Design review: a nanobody against a Micromonosporaceae WGR domain-containing protein

A tyrosine on a strand marked the site on this target, a WGR domain-containing protein from Micromonosporaceae. Beside it lay a methionine-bearing helix, with charged residues around the rim. All structures here were modeled, so every effect on binding should be read as a prediction rather than a measurement.

Target sequence: MGRVEHWFNRSYRAGRRDVYLLRTPTGWQVVGREGGSGGREVTYYFDDEAEARRMVQAMKDAVPAHLGNWALMPQPPGR

Starting nanobody: QVQLVESGGGLVQAGDSLRLSCAASGLTFSTYEVGWFRQAPGREREFVASITTSGRTLYGTDSVKGRFAISRDNAKNTMYLQMNSLKPEDTAVYYCAAGEAGSFWFTPGYWGQGTQVTVSS

This is the structural model for those sequences.
């Protein structure tokens, strides 16, 4: 299990959003985090990489444009 | 004091349709994104569908999108999942959920107790 991608919307405090794509032993996971420490997380599970990646895009698109300056963060070591 | 109560589950044969309902009390659906998750034994709870306050829908897989339809009736404080062309793989406990207001994502903060859907081959 490991993080494959991390997107950060370059906004801070309550406007901060992070979207993570993870490979798991049984499939794929997409995690959304809202705000700073103690912020809410949502997790979606998929069997199929393509479906998980469509969810990543849908989550980025759901954030209003003025908060949606998304950057792909550097991958952790080992991919 | 918030309650989400699912109904409409049951045992059906492959190819049949079912309509699930979720009635809410203690919150006003019109201010929440709402949706459905399902969980089969031994599997992770998976996202089925959601509908935003403005009526925009999202489905978890292409298979579900072609067969299932989420809708809501804010006047009745009720959400629906129409499930057509049911397959044995749709067998699961189906959960109604309501997200927190002010989120751009469906982030469930309230859950129903679930209703069993069983599809025999």
């Amino acid at each position: 299990m490991g993080r494959v991608e991390h997107w950060f919307n370059r906004s801070y405090r309550a406007g901060r959003r992070d979207v993570y794509l993870l490979r798991t032993p049984t499939g794929w996971q997409v995690v959304g985090r809202e705000g700073g420490s103690g912020g809410r997380e949502v997790t979606y599970y998929f069997d199929d990489e393509a479906e998980a990646r469509r969810m990543v895009q849908a989550m980025k698109d759901a954030v209003p444009a003025h908060l949606g300056n998304w950057a792909l963060m550097p991958q952790p070591p080992g991919r | 004091q918030v309650q989400l109560v699912e109904s409409g589950g049951g045992l059906v044969q492959a190819g049949d349709s079912l309509r699930l309902s979720c009635a809410a009390s203690g919150l006003t659906f019109s201010t929440y994104e709402v949706g459905w998750f399902r969980q089969a034994p031994g599997r992770e709870r998976e996202f089925v569908a959601s509908i935003t306050t403005s009526g925009r829908t999202l489905y978890g897989t292409d298979s579900v999108k072609g067969r299932f339809a989420i809708s809501r009736d804010n006047a009745k404080n009720t959400m629906y999942l129409q499930m057509n062309s049911l397959k044995p793989e749709d067998t699961a406990v189906y959960y109604c959920a309501a997200g927190e207001a002010g989120s751009f994502w469906f982030t469930p903060g309230y859950w129903g107790q679930g209703t069993q859907v069983t599809v025999s081959s």

At the start, the binder's framework residues Phe37 and Phe47 rested against that tyrosine, Tyr44. In the binder's CDR3 loop, Trp105 occupied a pocket that included target Arg17, Val19, Gly32, Met59 and Val63, while the backbone of Phe106 hydrogen-bonded to target Tyr44. Each round edited the best design so far, called the template, and was compared with it.

Round 1. Under G102S, T107S and P108V, predicted binding was better, and this variant became the template. Binder Ser102 gained a backbone hydrogen bond to target Arg17 and packing on Pro64. Binder Ser107 traded contact with target Val42 for a hydrogen bond to Glu34, while position 108 stayed peripheral. The pose shifted, costing a salt bridge to target Asp47: binder Trp105 moved onto target Tyr44 and Met55, and binder Phe106 took over the pocket. No single edit could be credited.

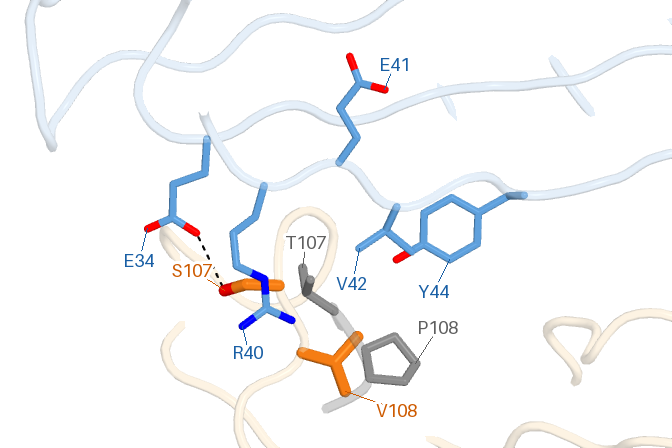
T107S and P108V near target Glu34, Arg40, Val42 and Tyr44, with old side chains gray, new ones orange and target residues blue. Here and below, any dashes link polar atoms that lie close in one sampled model; only those that persist from model to model count as bonds in the text.

Round 2. Once L58A and S103W were in place, the binder was predicted to hold far more loosely, and the template stood. Binder Leu58, in CDR2, had covered target Met55 and Ala58, and Ser103 had hydrogen-bonded to target Arg17 and Glu34. No reliable pose emerged; alanine may have covered too little helix, or tryptophan may have crowded a polar spot.

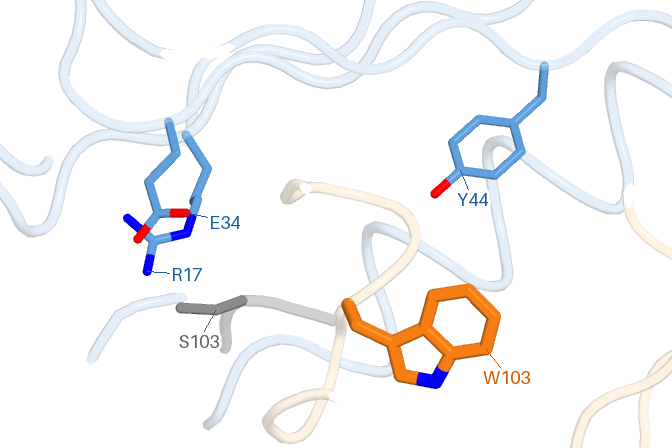
S103W laid onto the template's pose, near target Arg17, Glu34 and Tyr44.

Round 3. W105I, F106L and S107R seemed to diminish computed affinity sharply and were dropped. The binder could not be placed with confidence. Smaller aliphatic side chains probably replaced the aromatic packing around target Met59 poorly, and binder Arg107 would have brought positive charge close to target Arg40.

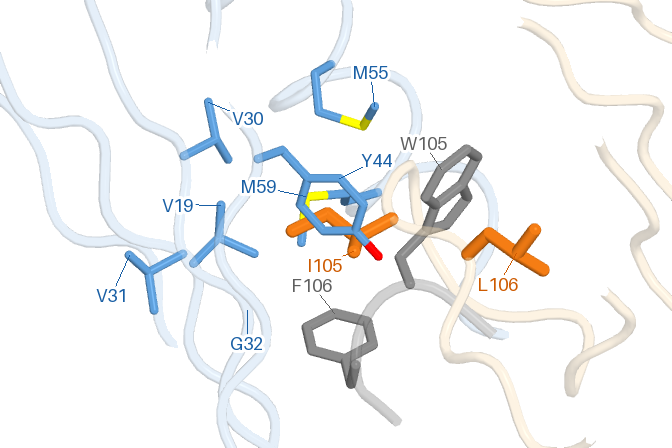
W105I and F106L laid onto the template's pose, near target Val19, Tyr44, Met55 and Met59.

Round 4. Under E33V and W105F, modeled binding improved, and both edits entered the template. Binder Phe105 kept tryptophan's contacts with target Tyr44, Met55 and Met59 and added Ala62, while binder Phe106 reached target Trp70. The smaller ring may have fitted the helix better. Binder position 33 made no steady contact either way, though removing its charge could also have mattered.

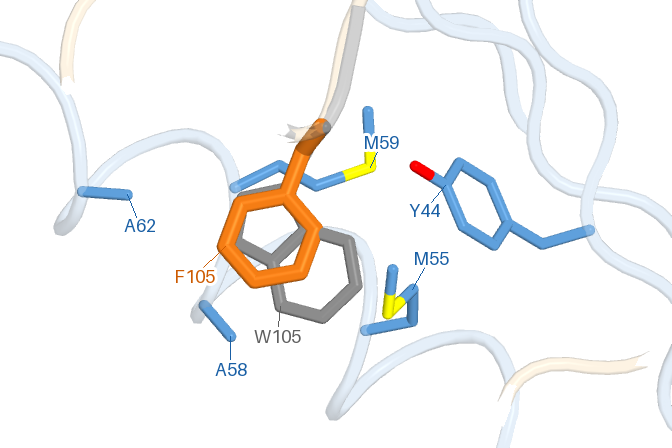
W105F beside target Tyr44, Met55, Met59 and Ala62.

Round 5. Once A101G, F104I and F106V were made, predicted binding was much looser, so the template stayed. The pose was uncertain. Binder Ala101 and Phe104 had only grazed the target, whereas Phe106 had filled the pocket, making valine's short reach a plausible cause.

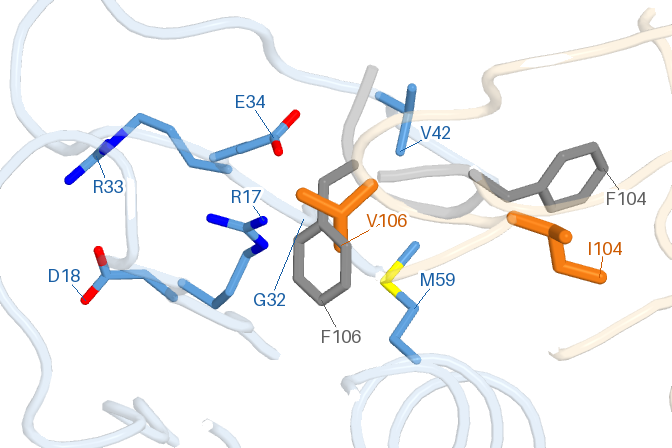
F104I and F106V near target Arg17, Gly32, Val42 and Met59.

Round 6. T31S, T52S and S102G seemed to leave predicted affinity roughly intact and were not carried forward. Binder positions 31 and 52 had no lasting target contact. Gly102 lost the packing on target Pro64 but kept the bond to Arg17, which needed only the binder's backbone.

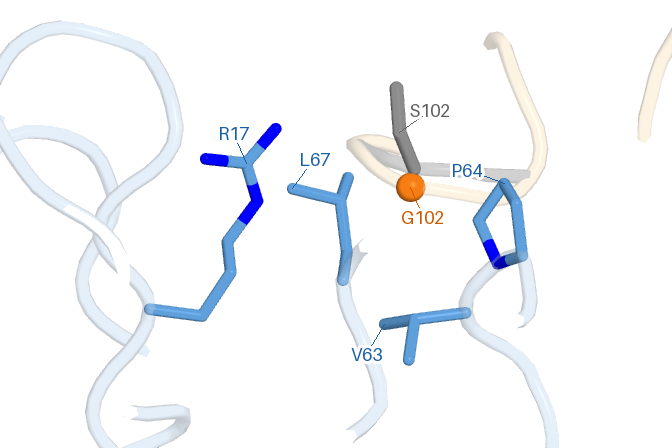
S102G near target Arg17, Val63, Pro64 and Leu67.

Round 7. Under L58P and V108F, computed binding was far worse, and both were discarded. No dependable pose remained. Proline would have removed leucine's packing on target Met55 and Ala58 and might have distorted the binder's backbone. Phenylalanine may have been too bulky where valine had merely brushed target Val42.

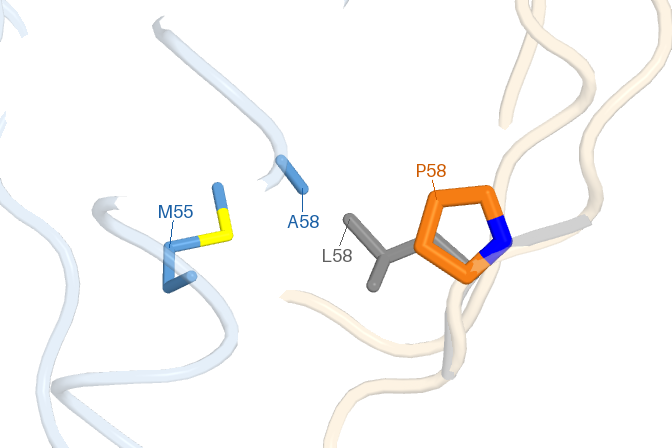
L58P laid onto the template's pose, beside target Met55 and Ala58.

Round 8. Once F105R and F106N were introduced, the binder was expected to bind far more weakly, and the template was retained. Its placement became unclear. Both rings had lain against largely nonpolar surface around target Met59, where charged or polar groups would probably shed water with little compensation.

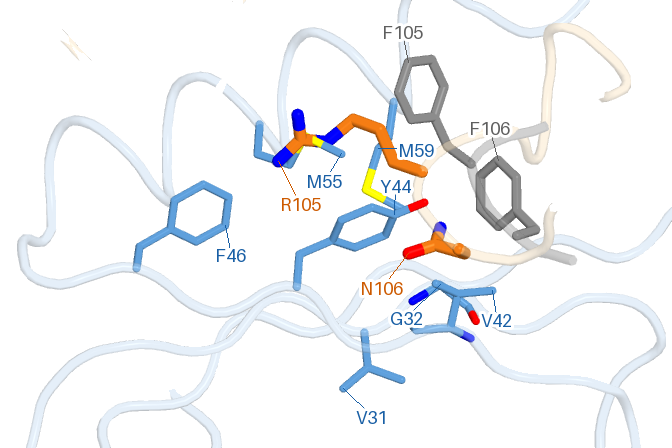
F105R and F106N laid onto the template's pose, near target Gly32, Tyr44, Met55 and Met59.

Round 9. S103D and V108S seemed to cut modeled affinity steeply and were set aside. Binder Ser103 had hydrogen-bonded to target Glu34, which an aspartate would likely repel. Binder Val108 had made little contact but might have supported the loop. Without a trustworthy pose, both explanations remained tentative.

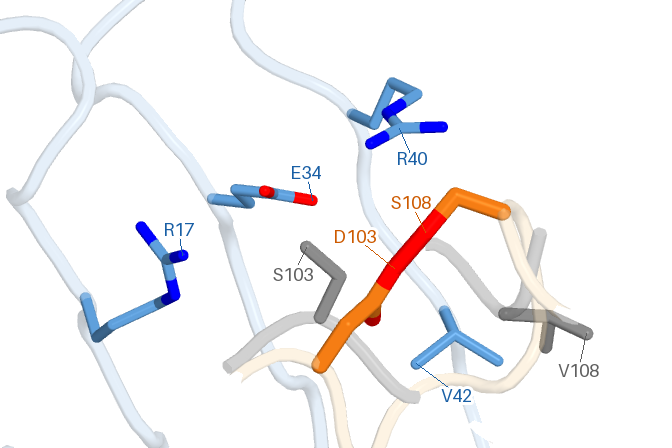
S103D and V108S near target Arg17, Glu34, Arg40 and Val42.

Round 10. Under S102P, F106L and S107V, predicted binding was much poorer, leaving the template unchanged. The complex had no settled arrangement. Proline could have disturbed the backbone bond to target Arg17, leucine lacked the flat ring that had filled the pocket, and valine offered target Glu34 no hydroxyl.

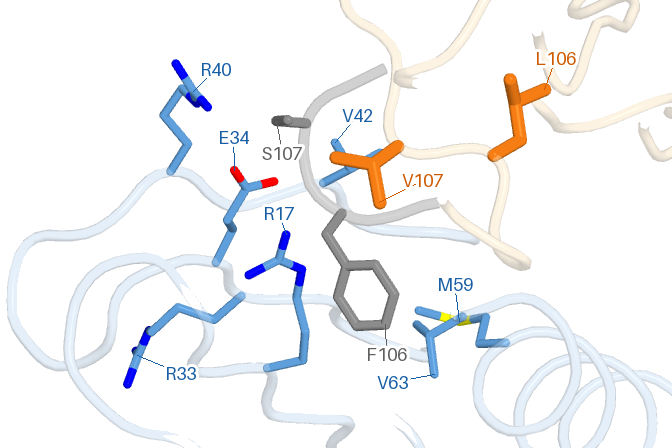
F106L and S107V laid onto the template's pose, near target Arg17, Glu34, Arg40 and Met59.

Round 11. Once F105Y and S107P were in place, the modeled hold was far looser, and neither was kept. The pose was doubtful. Tyrosine may have pushed a hydroxyl into the nonpolar patch at target Met55, Met59 and Ala62, while proline removed a hydrogen-bond partner for target Glu34 and constrained the loop.

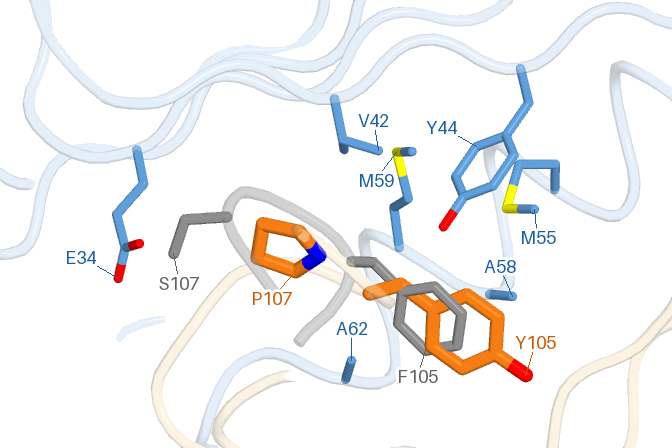
F105Y and S107P near target Glu34, Tyr44, Met55 and Met59.

Round 12. S102G and F105W seemed to lower predicted affinity greatly, and the template held. Binder Gly102 exchanged packing on target Pro64 for a backbone hydrogen bond with Ala62, while binder Trp105 lacked phenylalanine's packing on that alanine. Since S102G had been tolerated in round 6, tryptophan was the likelier cause, although these modest contact changes hardly explained so large a loss.

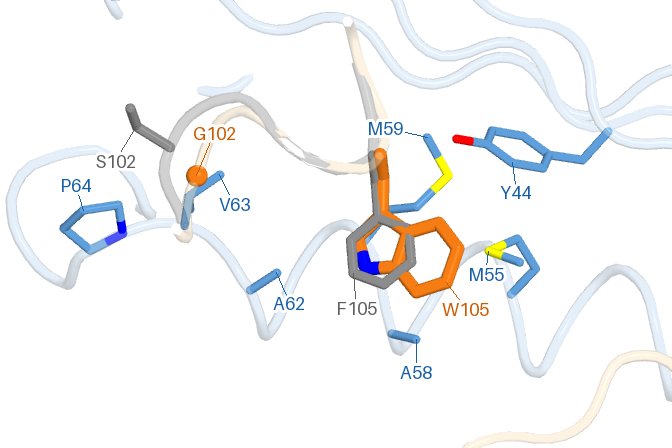
S102G and F105W near target Tyr44, Met59, Ala62 and Pro64.

Round 13. Under T52S and E100P, computed binding was better, and the pair joined the template. Neither position had steady target contact before or after; binder Glu100 had already lost its starting salt bridge to target Arg40. Contacts therefore did not explain the gain. T52S had been part of the neutral round 6, so proline stiffening CDR3 was one possibility.

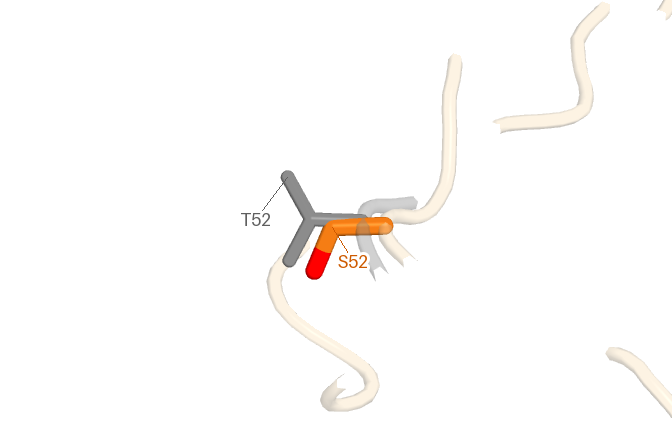
T52S, with no target residue close enough to be drawn.

Round 14. Once V34M, S107G and V108I were made, the binder was predicted to bind much more loosely, and the edits were dropped. Binder Gly107 lost the hydrogen bond to target Glu34 and most contact with Arg40. Binder Phe106 left target Trp70, although Phe105 gained target Ala58. With binder Met34 making no steady contact and Ile108 only skimming target Tyr44, the missing serine was the simplest explanation.

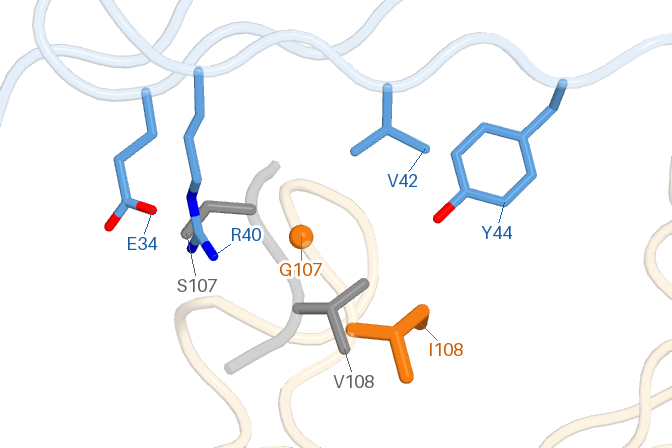
S107G and V108I near target Glu34, Arg40, Val42 and Tyr44.

Round 15. F105V, F106L and S107T seemed to diminish computed affinity severely and were not retained. No convincing pose formed. As in round 3, removing both rings probably left the surface around target Met59 underfilled. Threonine kept a hydroxyl, but its own effect could not be separated.

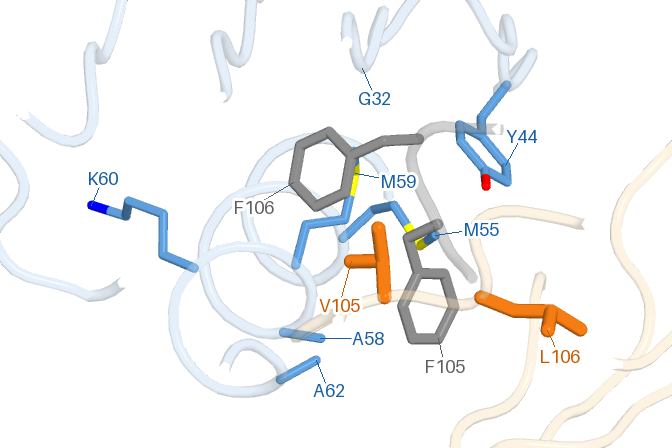
F105V and F106L laid onto the template's pose, near target Gly32, Tyr44, Met55 and Met59.

Round 16. Under F105Y and F106R, predicted binding was far worse, and the template remained. The binder's position was unresolved. Arginine would have put positive charge in a mostly nonpolar pocket beside target Arg17, and tyrosine's hydroxyl may have suited the target's methionines poorly.

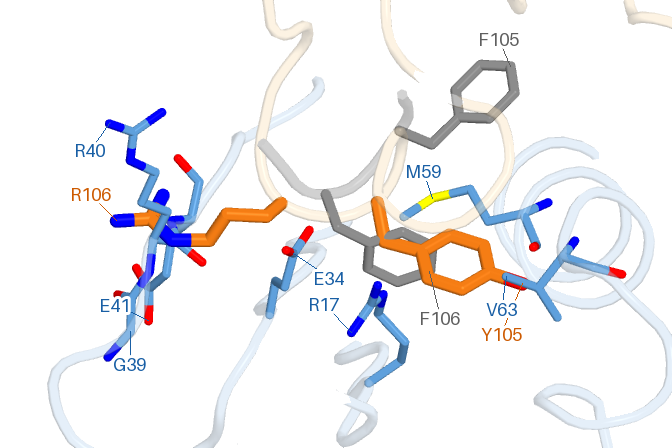
F105Y and F106R laid onto the template's pose, near target Arg17, Glu34, Met59 and Val63.

The best design was the round 13 template, carrying E33V, T52S, E100P, G102S, W105F, T107S and P108V. It was predicted to bind far better than the start, with a confidently modeled interface.

Final nanobody: QVQLVESGGGLVQAGDSLRLSCAASGLTFSTYVVGWFRQAPGREREFVASISTSGRTLYGTDSVKGRFAISRDNAKNTMYLQMNSLKPEDTAVYYCAAGPASSFFFSVGYWGQGTQVTVSS

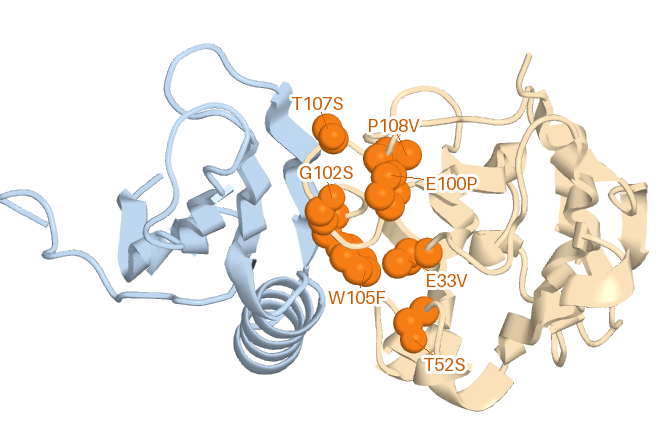
The whole final complex, with the target pale blue, the binder pale orange and side chains that differ from the start as orange spheres.

The predictions favored adjacent phenylalanines in CDR3: Phe105 against target Tyr44, Met55, Met59 and Ala62, and Phe106 in the pocket bounded by target Arg17, Val19, Val63 and Trp70. Around them, they favored serines at binder 103 and 107 to hydrogen-bond with target Glu34, and a small residue at 102 whose backbone could reach target Arg17. Binder Phe37, Phe47 and Leu58 extended the nonpolar cover over target Tyr44 and Met55, and binder Asp62 paired with target Arg54.

The predictions disfavored variants with aliphatic, polar or larger replacements for the phenylalanine pair, bulk or negative charge at binder 103, anything tried in place of Ser107 or Val108, or loss of Leu58. Because every round combined edits, these preferences were firmer as a pattern than for any single substitution.